Mutating a minibinder against proteasome assembly chaperone 3

The surface to be covered is a stretch of beta strands rich in leucine, valine and aromatic side chains, bordered by loops that mix nonpolar and charged residues. It belongs to proteasome assembly chaperone 3 from a Candidatus Bathyarchaeota archaeon, and the binder is a helical protein of 68 residues.

Target sequence: MPFGMEPKIRCETLSKQGRTFTVYLLELENAVVSFFFEEGGPKLGTLALALPKASLQPPGLGGSSILLGYKNVNITRILAEYLSSRYGKLSLTSVFLQKEADFEAERSLLELAKTLK

Starting binder: MKTSREEFFEFFRYMSEFLETFSAEELRNAIEILESIKEAVPDEDDKEMIELFIEFLEELLEEEEENA

Modelled complex:
Amino acid sequence: MPFGMEPKIRCETLSKQGRTFTVYLLELENAVVSFFFEEGGPKLGTLALALPKASLQPPGLGGSSILLGYKNVNITRILAEYLSSRYGKLSLTSVFLQKEADFEAERSLLELAKTLK
Amino acid sequence: MKTSREEFFEFFRYMSEFLETFSAEELRNAIEILESIKEAVPDEDDKEMIELFIEFLEELLEEEEENA
């Protein structure tokens, strides 16, 4: 854990099949901000925005929007939507991986997200 | 005690410090997307958070332009 981190910042790590994934999550009053990354420390990758109660959004946009990036967009949307639903708040979710996620990597990232409370 | 704005900026800046993975044009495009989303959402708390992120991206954009 980084020295001096406050309790509202969560950090979890999951290793599977030679890949290690980490998430840092900051919970704010009106939002959650999370960075999912593979090795080498936290970095900004593909970034998605998801809003709670997707039924309140105009049709056609779904539950999330990609703001930056083009890699791993499917899992990034899924994680953003999951965290928005889980916390009932706007979610800003970043995913930075060393290489494109395969099925097992996507499953591992979801498992990792579920370890957050 | 830090405010939600200060906590957001510190956290996001720490996480974003390592790489200029995105160009100024990409940052401008993200801001345009956020402006559109902000106009469409009805919840004022959601608008406020979207605006906060726009402010952060504008600071990154200014830093990118100063270093160019």
């Amino acid at each position: 854990m980084p020295f001096g981190m406050e309790p509202k910042i969560r950090c979890e790590t999951l290793s599977k099949q030679g890949r290690t994934f980490t998430v840092y999550l900051l919970e704010l009053e009106n939002a959650v901000v999370s960075f999912f990354f593979e090795e080498g420390g936290p970095k900004l990758g593909t970034l998605a925005l998801a809003l709670p109660k997707a039924s309140l959004q105009p049709p056609g946009l779904g539950g999330s929007s990609i703001l930056l990036g083009y890699k791993n967009v499917n899992i990034t949307r899924i994680l953003a939507e999951y965290l928005s639903s889980r916390y009932g708040k706007l979610s800003l979710t970043s995913v930075f991986l060393q290489k494109e996620a395969d099925f097992e990597a996507e499953r591992s990232l979801l498992e990792l997200a579920k370890t957050l409370k | 005690m830090k405010t939600s704005r200060e906590e957001f900026f510190e956290f996001f800046r720490y996480m974003s410090e390592f790489l200029e993975t995105f160009s100024a044009e990409e940052l401008r495009n993200a801001i345009e997307i956020l402006e559109s989303i902000k106009e469409a959402v009805p919840d004022e708390d959601d608008k406020e958070m979207i605006e906060l992120f726009i402010e952060f991206l504008e600071e990154l954009l200014e830093e990118e332009e100063e270093n160019a």

All structures and binding effects here are computed, and only experiments could confirm them. Each step mutates the reference, meaning the best design so far. At first this is the starting binder, which cannot be placed reliably on the target.

Step 1, I33F/E48Y, is predicted to be harmful. It puts aromatic rings into binder helices 2 and 3. Such rings can suit a greasy surface, but neither design has a trustworthy pose, so there are no contacts to explain the result.

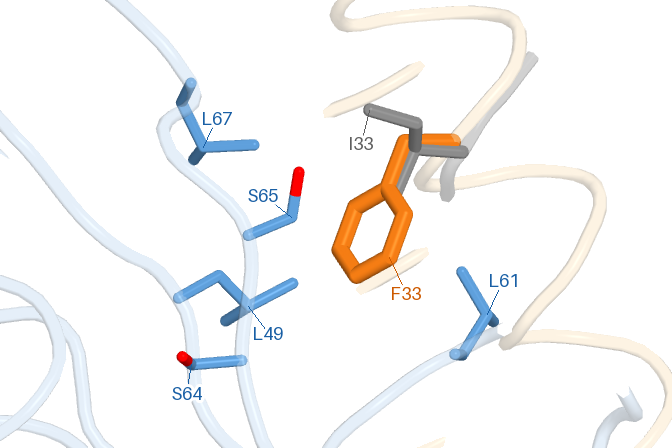
I33F near target L49, L61 and L67, with the old binder laid onto the new pose; close-ups show the old side chain in gray, the new one in orange and target residues in blue. These views use one predicted model apiece and draw its polar contacts as dashes; the text goes by what most predictions agree on, which may be fewer bonds.

In step 2, F11Y/M49S, predicted binding is reduced. Helix 1 gains a hydroxyl on an aromatic ring, and helix 3 trades methionine for a small polar residue. Placement remains uncertain, and neither mutation can be singled out.

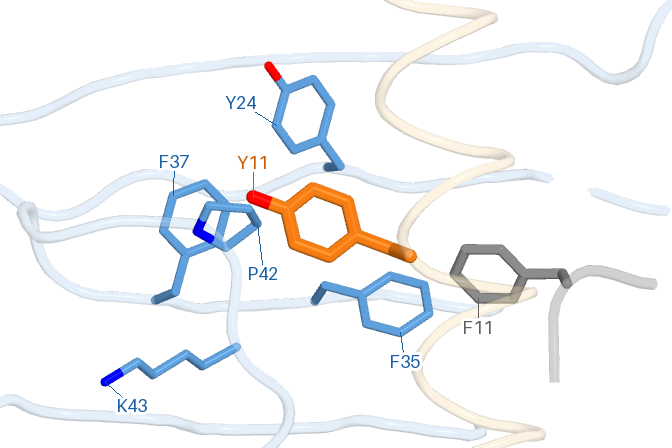
F11Y near target Y24, F35 and F37, with the old binder overlaid on the new pose.

Step 3 makes L34M/F53W, and predicted affinity decreases. Both positions, in helices 2 and 3, stay hydrophobic while changing shape, yet the binder still finds no dependable position.

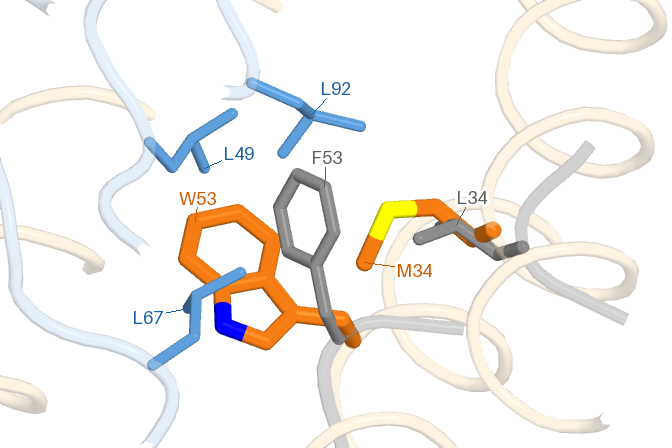
L34M/F53W near target L49, L67 and L92, with the old binder overlaid on the new pose.

With F8R/E26Q, step 4 is predicted to bind more weakly. Helix 1 exchanges a ring for a positive charge and helix 2 loses a negative one. Without a reliable pose, the cause stays open.

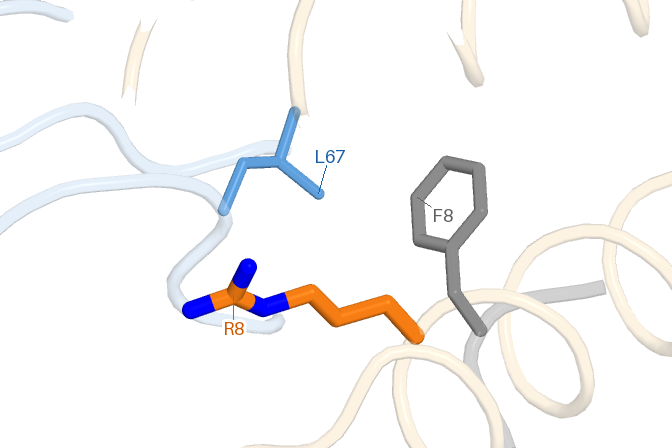
F8R near target L67, with the old binder overlaid on the new pose.

Step 5, S16E/I37L, reduces predicted binding. It adds an acid to helix 1 and moves a side-chain branch in helix 2, but the model is too uncertain to show what either touches.

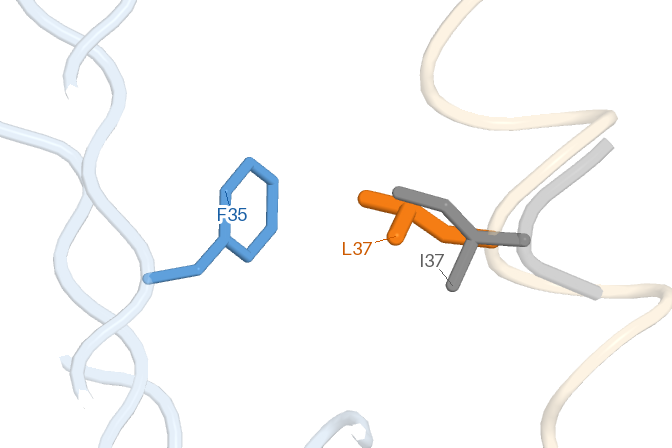
I37L near target F35, with the old binder overlaid on the new pose.

In step 6, F12I alone is predicted to be harmful. A smaller, beta-branched side chain replaces a ring in helix 1, again with no settled interface to interpret.

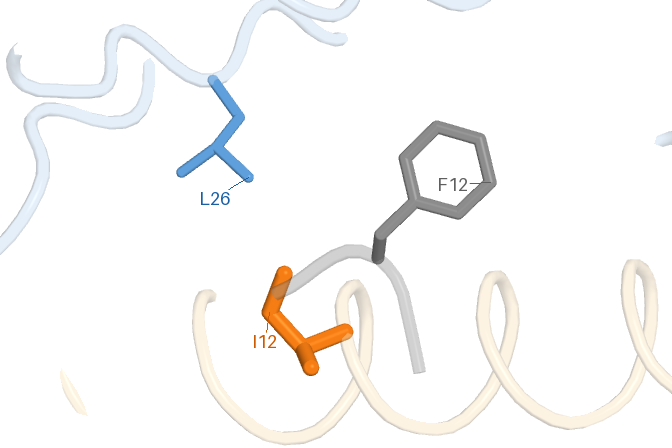
F12I near target L26, with the old binder overlaid on the new pose.

Step 7 tries F12N, and predicted affinity decreases here too. Asparagine is polar and forms helices poorly, which may matter, though no contacts are available to support this. The starting binder remains the reference.

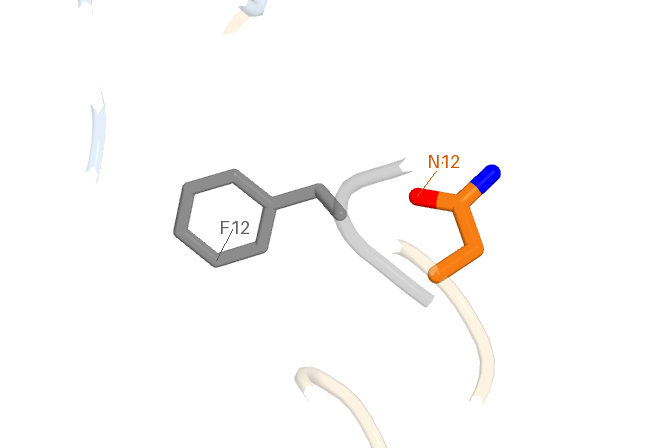
F12N, with the old binder overlaid on the new pose and no target residue close enough to draw.

In step 8, E20D/D46H, predicted binding is improved. The binder now takes a well-defined pose, with H46 in helix 3 resting against target L51, P52 and L90, while D20, in a loop, makes no lasting contact. A histidine ring plausibly suits this nonpolar patch better than a charged aspartate, although the two mutations are not tested separately. Both enter the reference.

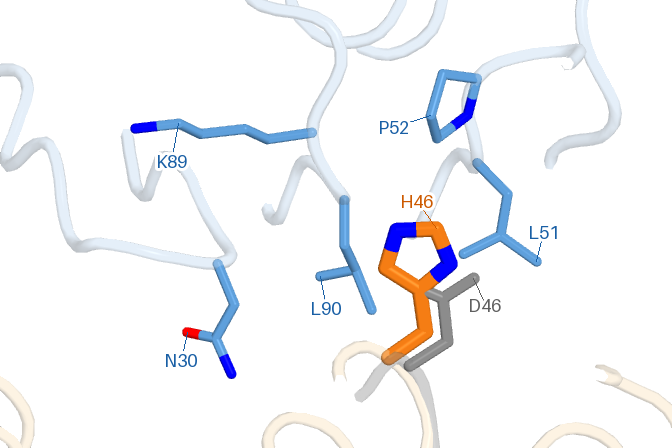
D46H beside target N30, L51, P52, K89 and L90.

Step 9, M49A, is predicted to be helpful. The methionine in helix 3 lies against target L28, N30, A31 and L90, whereas alanine only grazes N30, A31 and L90. Meanwhile binder F53 shifts from target L47 to L49. Removing bulk may let the helix settle differently, so a side chain that makes contact is not always an asset. A49 is kept.

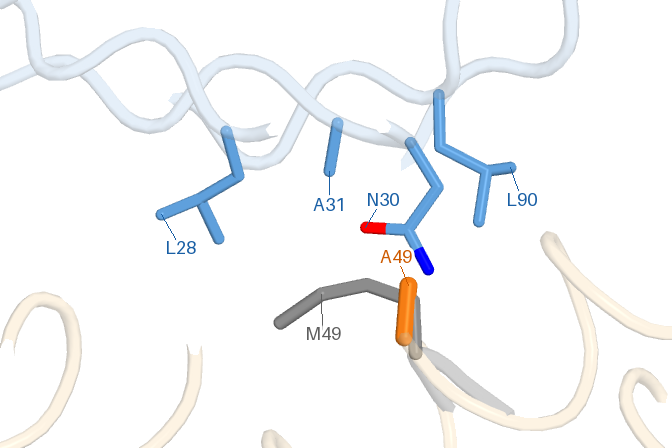
M49A beside target L28, N30, A31 and L90.

Step 10 introduces F8L/H46Y, and predicted affinity decreases sharply. In the reference, binder F8 meets target L28, V33 and L92, and binder H46 meets target P52 and L90. The mutant loses its defined pose. Leucine may underfill the first site or tyrosine may crowd the second, and the pair is dropped.

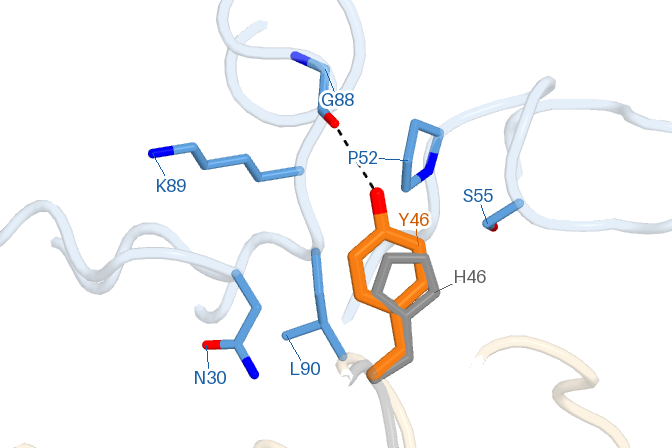
H46Y beside target N30, P52, S55 and L90.

M15N, in step 11, is predicted to be very harmful. Binder M15 reaches from helix 1 to target Y24, F35 and P42, and with asparagine the binder can no longer be placed reliably. This single mutation suggests that the ring-lined patch needs a long nonpolar partner, for which a short amide is a poor substitute. M15 stays.

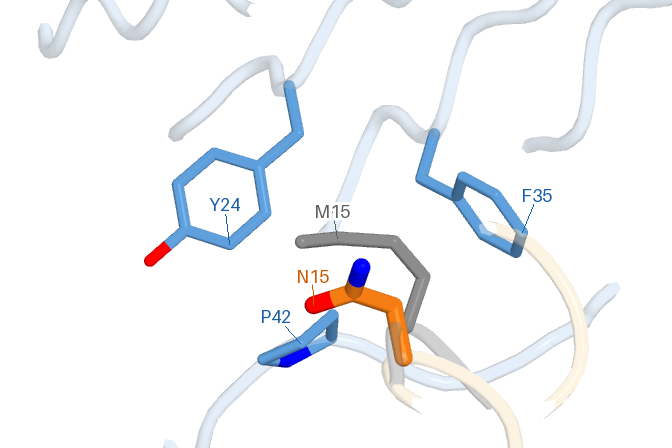
M15N beside target Y24, F35 and P42.

With E17G/L19G, step 12 is predicted to bind much more tightly. Both positions lie in the loop after helix 1, and neither holds a steady target contact before or after. Elsewhere, binder F12 gains contact with target L47 and L92. Glycine allows backbone angles that other residues resist, so the loop may let helix 1 seat better, but this explanation is indirect. Both glycines are carried forward.

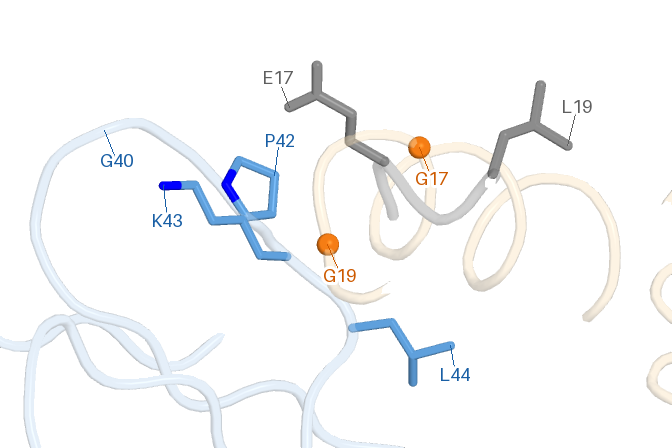
E17G/L19G near target G40, P42, K43 and L44.

In step 13, F11K/F12I, predicted binding is greatly reduced. Binder F11 nestles among target I9, Y24, L25, L26, V33 and F35, while binder F12 covers target V33, F35, L44, L47 and L92. No dependable pose survives the change. Burying lysine among these residues is probably costly, but F12I is also unfavorable alone in step 6 and may share the blame. Neither is kept.

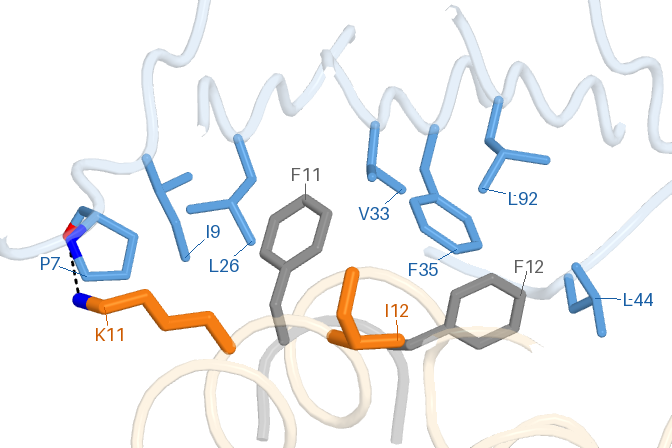
F11K/F12I beside target I9, L26, V33, F35, L44 and L92.

Step 14, A30Y/L34R, is predicted to be strongly harmful. In helix 2, A30 sits against target L67 and L68, and L34 also leans on target L67. The mutant's placement is uncertain. Tyrosine may be too large for so close an approach, and arginine is a poor match for leucine, so either could be responsible. The reference stands.

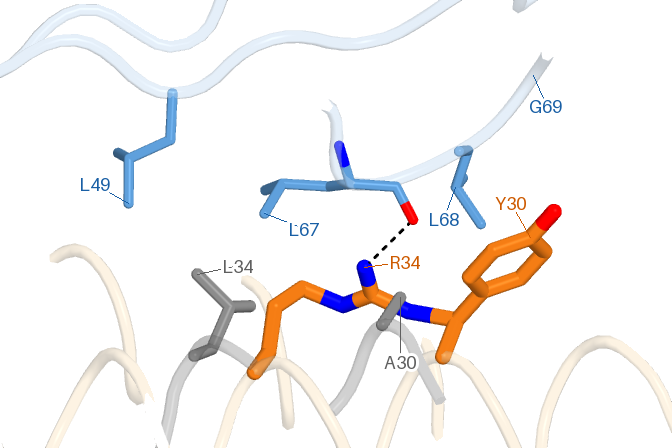
A30Y/L34R beside target L49, L67, L68 and G69.

Step 15 makes F8M/Y14F, and predicted affinity decreases. Binder M8 keeps the contact with target L28 but loses those with V33 and L92, while position 14 just brushes target P42 with either ring. Binder F12 also loses target L47, and binder H46 loses a hydrogen bond to target S55. The contacts point toward position 8 without proving it, and both mutations are discarded.

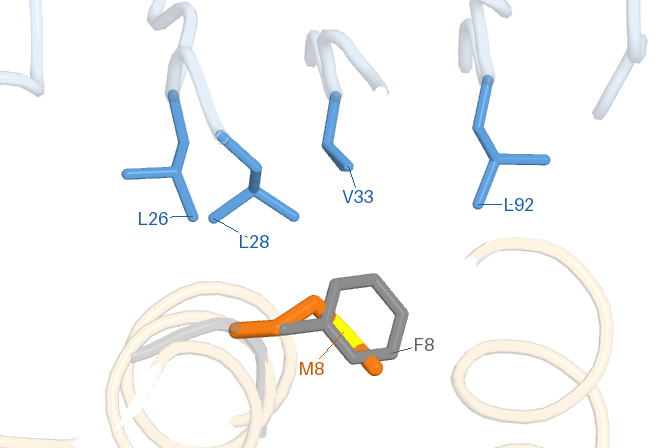
F8M beside target L26, L28, V33 and L92.

In step 16, E7Q/F12M, predicted affinity increases. In helix 1, E7 skims target L26 and L28, whereas Q7 skims target E6, K8 and L26. Binder M12 retains only target F35 from the ring's broad footprint, and binder F8 loses target L92, although binder A40 gains target P58. These contacts do not readily explain the gain. Removing a negative charge near target E6 may help, and flexible, helix-friendly methionine may fit where isoleucine and asparagine do not. Both mutations are kept.

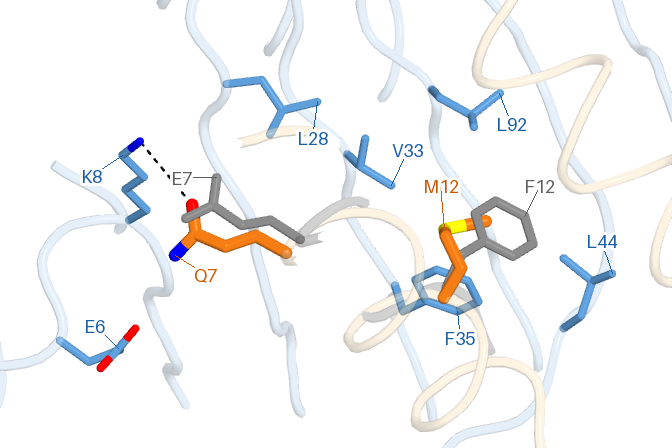
E7Q/F12M beside target E6, K8, V33, F35 and L92.

The best design overall carries E7Q/F12M/E17G/L19G/E20D/D46H/M49A. It has a confidently modelled interface and is predicted to bind much more tightly than the starting binder.

Final binder: MKTSREQFFEFMRYMSGFGDTFSAEELRNAIEILESIKEAVPDEDHKEAIELFIEFLEELLEEEEENA

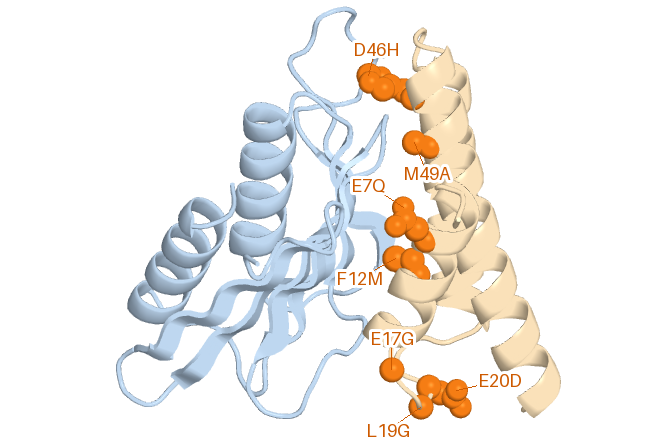
The final complex, with the target in pale blue, the binder in pale orange and side chains that differ from the start as orange spheres.

The predictions favor a broad nonpolar face built from all three binder helices. On helix 1, they favor phenylalanine at 8 against target L28 and V33, phenylalanine at 11 in the patch around target Y24, L26 and F35, and methionine at 15 against target Y24, F35 and P42. Binder position 12 accepts phenylalanine or methionine. The backbones of binder M15 and S16 form hydrogen bonds with those of target K43 and L44, and the following loop fares best with glycines at 17 and 19 together, while its F22 covers target L44 and L68.

On helix 2, small A30 and aliphatic L27, I33 and L34 cover the patch at target L67 and L68, and binder I37 reaches target L49 and L61. On helix 3, the predictions favor histidine at 46 beside target P52 and L90, a small alanine at 49, and hydrophobic I50 and F53 over target L49. They argue against polar or charged replacements at binder positions 8, 11, 12, 15 and 34, isoleucine at 12, losing the ring at 8, and tyrosine at 30 or 46. Of these warnings, only those for positions 12 and 15 rest on single mutations.